An arginine on a loop of the target, a DUF2188 domain-containing protein from Bradyrhizobium, lay among the side chains of the starting nanobody (VHH). Every structure and binding outcome described here was computed, and none was measured in an experiment.

Target sequence: MTKLPKYTLSHNDSRDRWELRQDKTRDLVKSFDTKADATAGGALSRALGKEGGSVKIEKISGGYQEERTFPRSADPRKSKG

Starting nanobody: QVQLVESGGRLVQTGGSLRLSCAASGDTSNVYEMGWFRQAPGKEREFVAAINLKSGKTYYADSVAGRFTISRDNAKNTVALQMNSLKPEDTAIYYCAAMDVGNIDGNYRYWGQGTQVTVSS

A model of the two together, with the target as the first chain:
Amino acid sequence: MTKLPKYTLSHNDSRDRWELRQDKTRDLVKSFDTKADATAGGALSRALGKEGGSVKIEKISGGYQEERTFPRSADPRKSKG
Amino acid sequence: QVQLVESGGRLVQTGGSLRLSCAASGDTSNVYEMGWFRQAPGKEREFVAAINLKSGKTYYADSVAGRFTISRDNAKNTVALQMNSLKPEDTAIYYCAAMDVGNIDGNYRYWGQGTQVTVSS
Repeated sequence: MTKLPKYTLSHNDSRDRWELRQDKTRDLVKSFDTKADATAGGALSRALGKEGGSVKIEKISGGYQEERTFPRSADPRKSKG
Repeated sequence: QVQLVESGGRLVQTGGSLRLSCAASGDTSNVYEMGWFRQAPGKEREFVAAINLKSGKTYYADSVAGRFTISRDNAKNTVALQMNSLKPEDTAIYYCAAMDVGNIDGNYRYWGQGTQVTVSS
């Protein structure tokens, strides 16, 4: 079983955007105008897709704020949405 | 235009240490992030480490966390990768890469030619 993919949601001060990047590849998954857009409802879940993932959410200053876990869609026991 | 030149790659034994360096030159005023990627023969390029040049925030791939340290020298427009506890699976060509503020796709725009790191058992 592969480990759940890890991501970081951070603010890009140079572009004034919030970026969701995969920890392993540094690939940009999605960017958002505001943190509120990124953290609203199912926005992160939709960006991650059925593989799910764990997202470290930074403060605008770059420090750790929280982490949200989105399980794989193939896990019928729970979904956070 | 930004040019990146890596140095420091060589053959080392398992458990050894190595320091890679990358110097950026040219129109570097808008470079926001620099990082290291690696590619072994027959494999896809993978992320190793990155540093934000304004804030100093660092990020590491899980496979190297705790063993590698990225650092910057803003006065020389260089970044370094200190590689400790090297393993044979760290064998690869290591590429320096940079991202500037005009890179709206979020991809690293500038790449060095690479420096070979070989870790023998």

That arginine, Arg26, formed a salt bridge with the binder's Glu33 in CDR1 and lay against Tyr108 in CDR3 and framework Phe47, which also touched target Thr25. The binder's Tyr32 rested on target Ser14, and its Lys57 paired with target Glu58. From CDR3, Asn103 and Gly106 made backbone hydrogen bonds to target Arg15 and Arg21, respectively. Each candidate was built on the best design so far, called the template, and compared with it.

The N103L variant was predicted to engage the target about as strongly as the template did, and the starting design stayed in place. Leucine made the same backbone hydrogen bond to target Arg15 as asparagine had. A main-chain bond does not require a polar side chain, which probably explained why this CDR3 position tolerated a hydrophobic one.

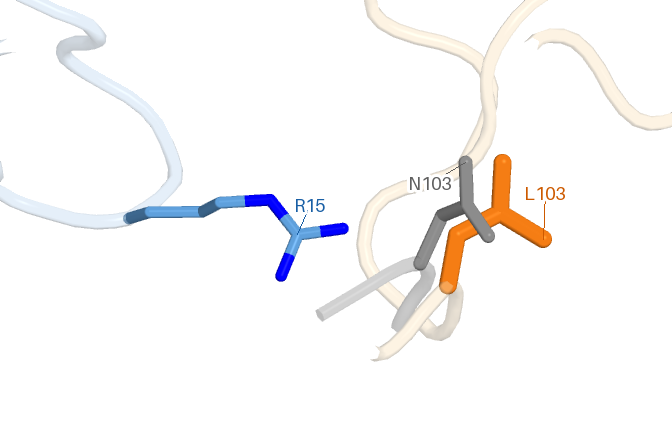
N103L beside target Arg15, with the old side chain in gray, the new one in orange and the target's residues in blue. In every panel, a dashed line is a polar contact in that particular model; the discussion ignores those that don't recur across predictions.

The computed verdict on Y32F was essentially unchanged binding, and the substitution was not kept. Tyrosine at this CDR1 position had rested on target Ser14. Without the hydroxyl, and in a shifted pose, the ring lay against target Asn12, Ser14 and Arg15, but the broader contact with this polar loop brought no evident benefit.

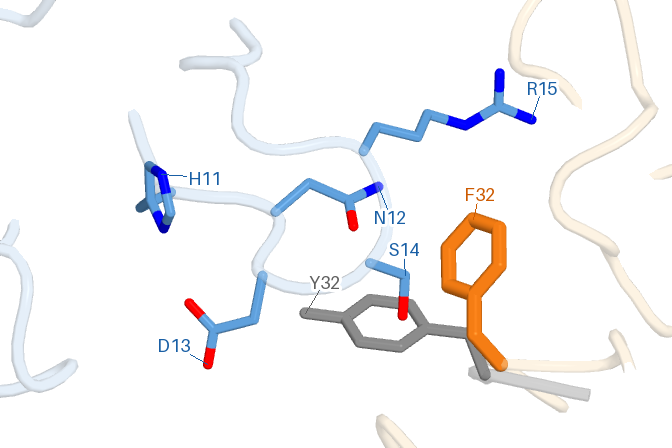
Y32F with the target stretch from His11 to Arg15.

Introduced into CDR3, M99E lowered the predicted affinity and was dropped. Methionine had only grazed target Arg15 and Arg21, and the glutamate variant could not be placed reliably on the target. An acid near arginines might look attractive, but a partly buried charge must form good bonds to repay the water it sheds, and this one may have failed to do so.

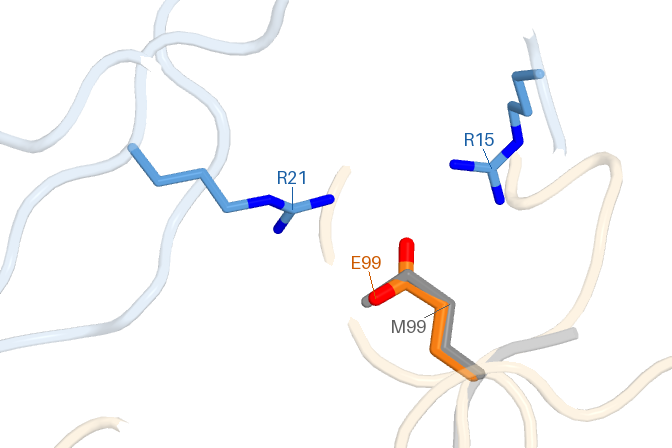
M99E overlaid on the template's pose, near target Arg15 and Arg21.

The candidate carrying both E33V and Y108K was modelled as binding less strongly than the template. It had no dependable pose. Valine removed the charge that had paired with target Arg26, while lysine put a positive charge where a ring had lain against that arginine. Either change could have been responsible, and neither was carried forward.

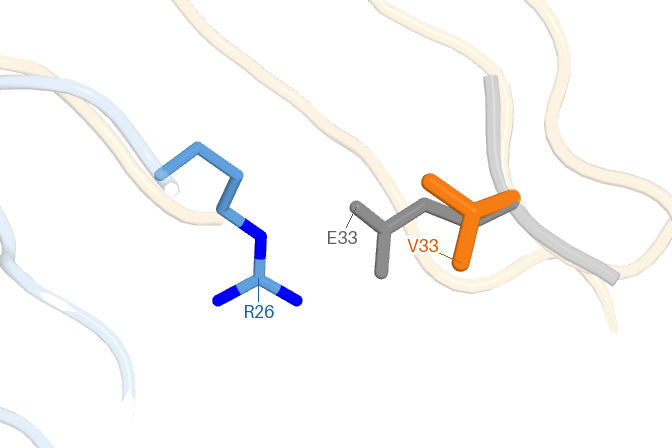
E33V overlaid on the template's pose, beside target Arg26.

For A50G, the prediction was reduced binding, so alanine stayed. This CDR2 residue had made only glancing contact with target Arg26, and the glycine variant's position on the target was uncertain. So light a contact did not readily explain the loss, though the methyl group may have filled space or steadied the binder's backbone.

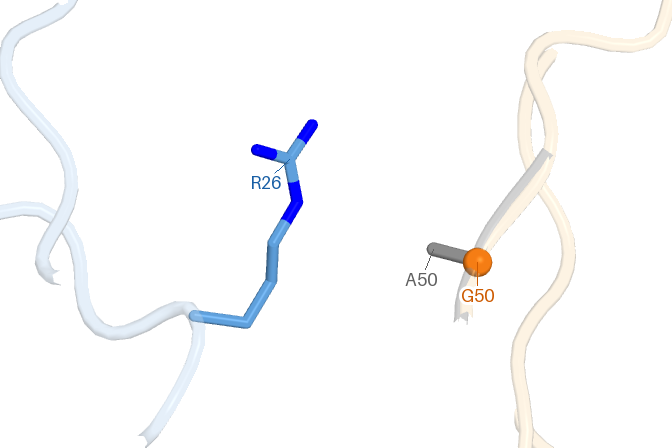
A50G overlaid on the template's pose, with target Arg26.

With Y108F, the computed affinity was roughly conserved, and the template did not change. Phenylalanine lay against target Arg26 as tyrosine had. The pose shifted, and the binder's Asn107 gained a hydrogen bond to the backbone of target Leu28. The hydroxyl at this CDR3 position therefore seemed dispensable.

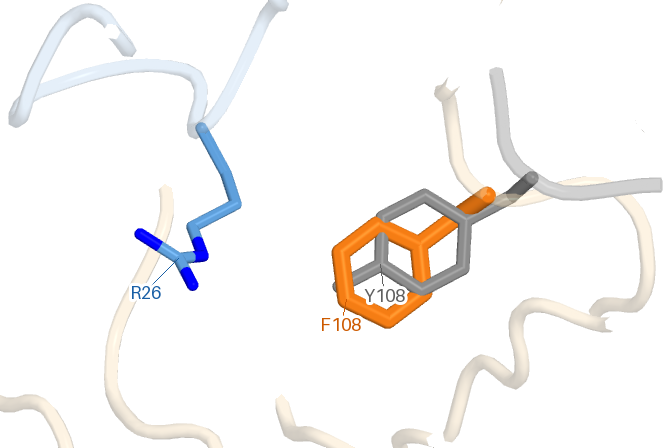
Y108F next to target Arg26.

The E33Q variant was expected to hold the target less tightly than the template did and was set aside. Glutamate had formed a salt bridge with target Arg26, whereas glutamine yielded no trustworthy arrangement of the complex. Because glutamine is nearly the same size but neutral, the comparison suggested that the negative charge mattered here.

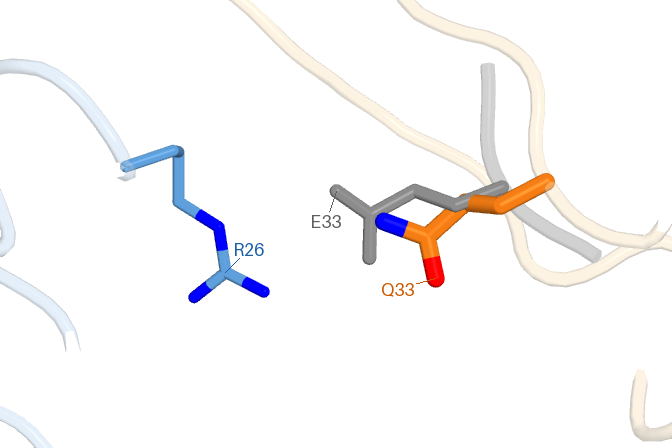
E33Q with target Arg26.

The modelled verdict on E33R together with M99E was weaker binding, and both were discarded. The binder's placement was again unresolved. Arginine at position 33 would have set a like charge against target Arg26 in place of the salt bridge. However, M99E, near target Arg15 and Arg21, had already been unfavorable alone, so the cost of the charge reversal could not be separated out.

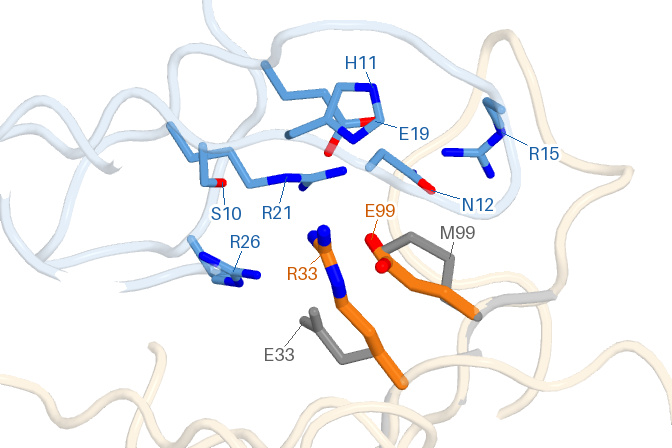
E33R and M99E overlaid on the template's pose, among target residues including Arg15, Arg21 and Arg26.

Introduced together, Y59H and I104L improved the predicted affinity, and this candidate became the template. In CDR2, Tyr59 had only brushed target Arg26, whereas the smaller histidine ring settled against it. In CDR3, Leu104 remained as marginal to target Arg15 as isoleucine had been. The pose also shifted: the binder's Ser55 now touched and hydrogen-bonded to target Asp13, and its Asp62 formed a salt bridge with target Lys56. The gain may have come from this wider reseating, but neither substitution was tested alone, so the credit belonged to the pair.

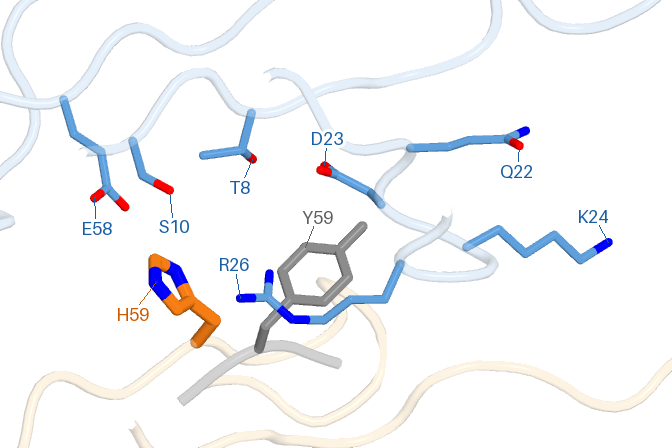
Y59H among target residues including Asp23, Lys24, Arg26 and Glu58.

The D105N variant was computed to engage the target less strongly than the new template did and was not retained. Asp105 in CDR3 had scarcely reached target Leu28, and no reliable pose emerged with asparagine. The contacts did not explain the result, although losing a negative charge may have weakened the general attraction to an arginine-rich surface.

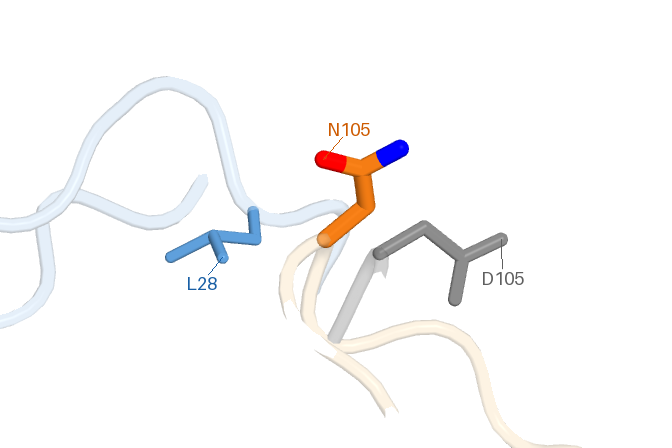
D105N overlaid on the template's pose, near target Leu28.

The verdict on E33D was a large improvement in predicted binding, and the substitution joined the template. Aspartate kept the salt bridge to target Arg26 with a side chain shorter by a methylene group. Elsewhere, the binder's Val101 gained a backbone hydrogen bond to target Arg15, while its His59 lost its packing against Arg26. The shorter acid may have held the arginine with less flexibility to give up, or at a distance that let CDR3 sit better.

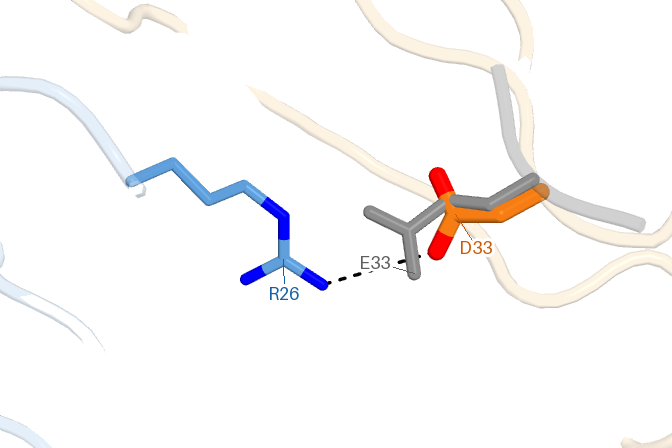
E33D beside target Arg26.

Placed in CDR3, G106F severely compromised the modelled affinity and was rejected. Glycine had made a backbone hydrogen bond to target Arg21, and the phenylalanine variant could not be positioned with any certainty. A bulky ring plausibly had no room where the main chain approached the target so closely.

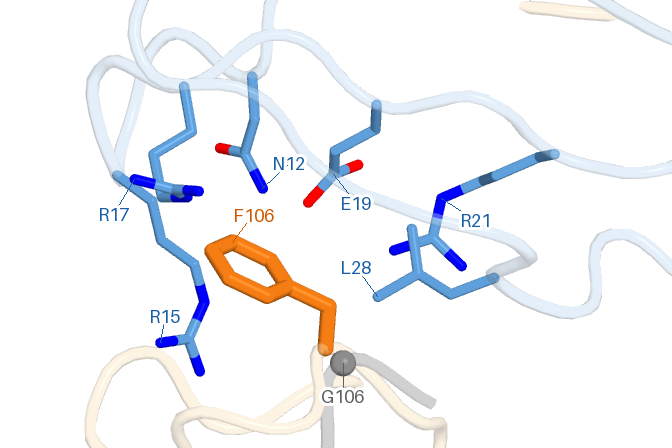
G106F overlaid on the template's pose, with target residues including Arg15, Glu19, Arg21 and Leu28.

The Y108K variant was predicted to bind about as strongly as the template, which kept its tyrosine. Tyr108 had both lain against target Arg26 and hydrogen-bonded to it, while lysine found no lasting partner. The binder's Asp33 also lost its salt bridge. In exchange, its His59 gained packing and a hydrogen bond with Arg26, and its Asn107 came against target Asp27. These contacts apparently made up the difference, suggesting that the arginine could be held in more than one way.

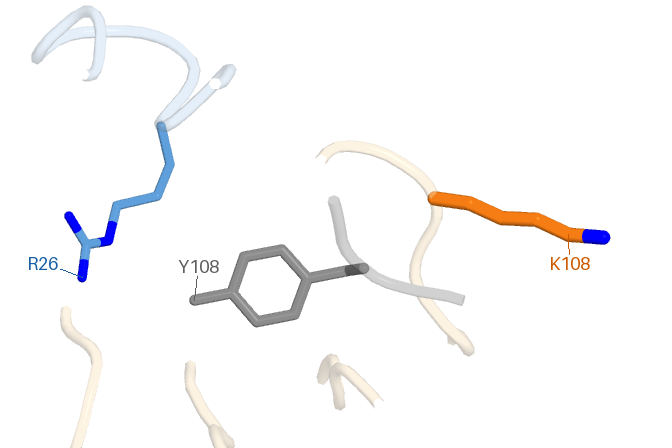
Y108K with target Arg26.

For G106R, the computed verdict was greatly reduced binding, and glycine stayed. Where the template had a backbone hydrogen bond to target Arg21, the variant offered no credible pose to inspect. Arginine brought both bulk and a positive charge toward a positive target residue, and either could have been disruptive.

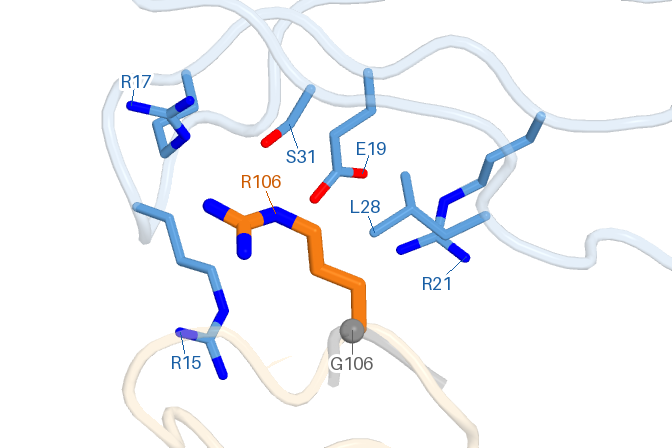
G106R overlaid on the template's pose, with target residues including Arg15, Arg17, Glu19 and Arg21.

Introduced at the same position, G106S sharply lowered the expected affinity and was dropped. Even small, neutral serine left the binding arrangement in doubt. Since phenylalanine, arginine and serine all fared far worse, large size or charge alone could not account for the pattern. More likely, the bond to target Arg21 needed an approach or a backbone conformation that only glycine allowed.

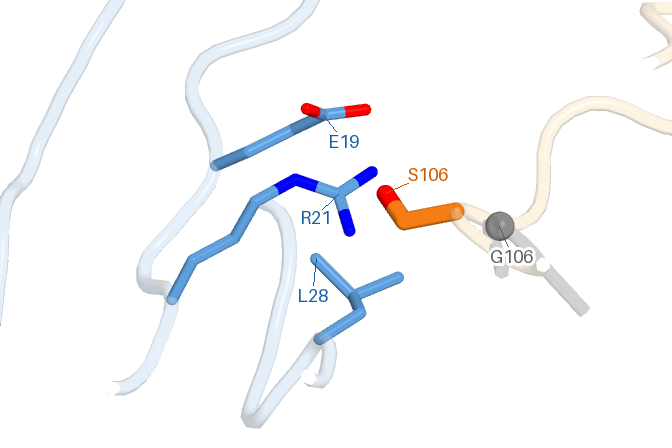
G106S overlaid on the template's pose, near target Glu19, Arg21 and Leu28.

The N103Q variant was modelled as engaging the target less strongly than the template did, and it was not kept. The backbone hydrogen bond to target Arg15 persisted, so the contacts gave no reason for the decline. Leucine had been tolerated here on an earlier template, which argued against a strict need for asparagine.

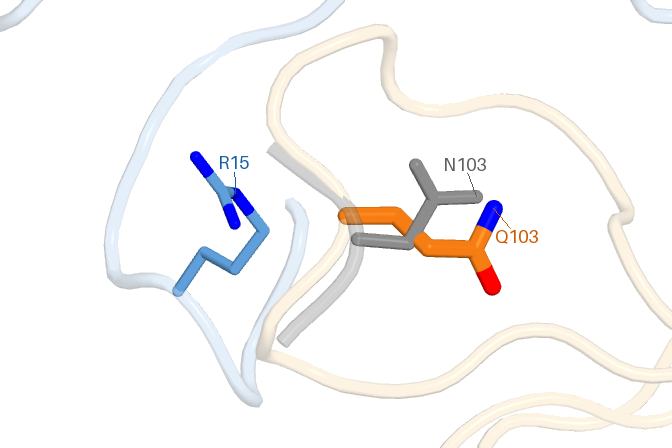
N103Q beside target Arg15.

The prediction for V101G was improved binding, and this candidate became the template. Glycine preserved the backbone hydrogen bond from this CDR3 position to target Arg15, and the binder's His59 regained its packing against target Arg26. Removing the branched valine side chain may have let the loop relax while keeping its main-chain contact.

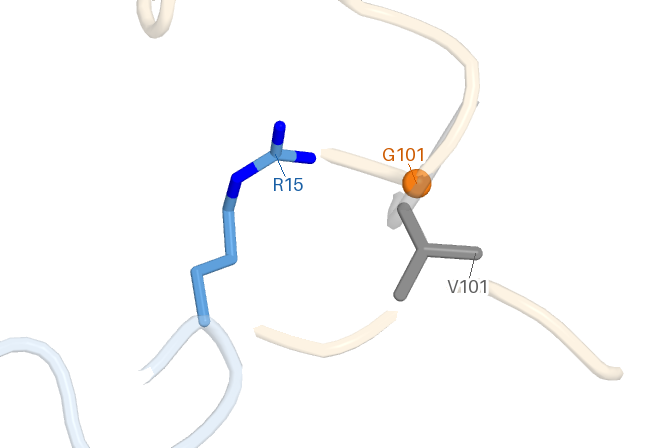
V101G with target Arg15.

Introduced into this template, D33E greatly reduced the computed affinity, so aspartate was retained. Asp33 had paired with target Arg26, but glutamate paired with target Arg21 in a shifted pose. The binder's Met99 came against Arg21 as well, while its Phe47 lost contact with target Thr25, its Ala50 no longer rested on Arg26, and its Lys57 lost a salt bridge with target Asp13. Together with the earlier E33D result, this reversal indicated that the length of the acid mattered as well as its charge.

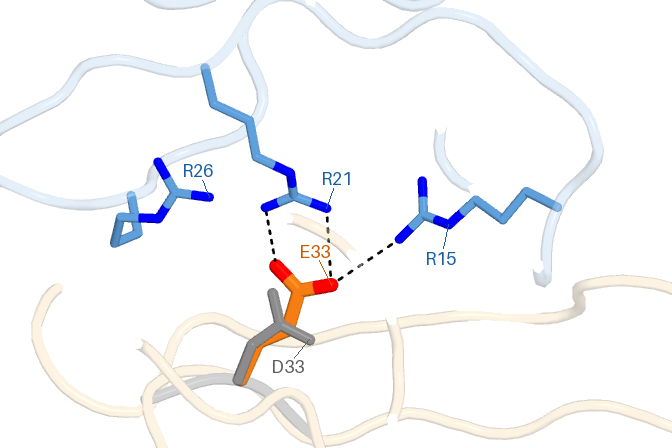
D33E with target Arg15, Arg21 and Arg26, the previous binder overlaid on the new pose.

The best design overall was the V101G candidate, which carried E33D, Y59H, V101G and I104L. It was predicted to bind far better than the starting nanobody, and its interface was modelled with confidence.

Final sequence: QVQLVESGGRLVQTGGSLRLSCAASGDTSNVYDMGWFRQAPGKEREFVAAINLKSGKTHYADSVAGRFTISRDNAKNTVALQMNSLKPEDTAIYYCAAMDGGNLDGNYRYWGQGTQVTVSS

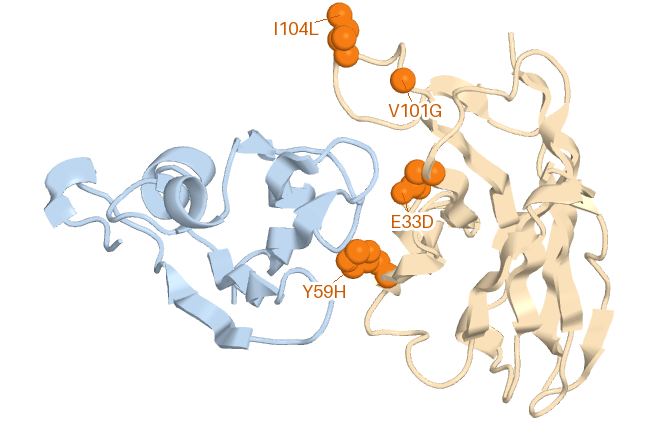
The whole final complex, with the target in pale blue, the binder in pale orange and the side chains that differ from the start as orange spheres.

Taken together, the predictions favored a binder that surrounded target Arg26 with a short acid and mostly aromatic neighbors, whose flat faces suit an arginine side chain. In the final design, Asp33 supplied the salt bridge, while Phe37, Phe47, Ala50, His59 and Tyr108 supplied packing, with Tyr108 adding a hydrogen bond. Aspartate was much preferred to glutamate at position 33, and alanine to glycine at 50. His59 was favored in combination with Leu104. Position 108 accepted phenylalanine or lysine, and position 32 accepted phenylalanine.

Target Arg15 and Arg21 were engaged through the CDR3 backbone, where the predictions favored glycine at 101 and, much more strongly, at 106. Polar contacts at positions that were never varied extended the interface: the binder's Asn52 bonded to target Ser14, its Ser55 and Lys57 to Asp13, its Asp62 to Lys56, and its Asn107 to the backbone of Leu28. By these predictions, the changes to avoid were adding a side chain at 106, lengthening or neutralizing the acid at 33, neutralizing Asp105, trimming Ala50 to glycine, and placing glutamate at 99 or glutamine at 103.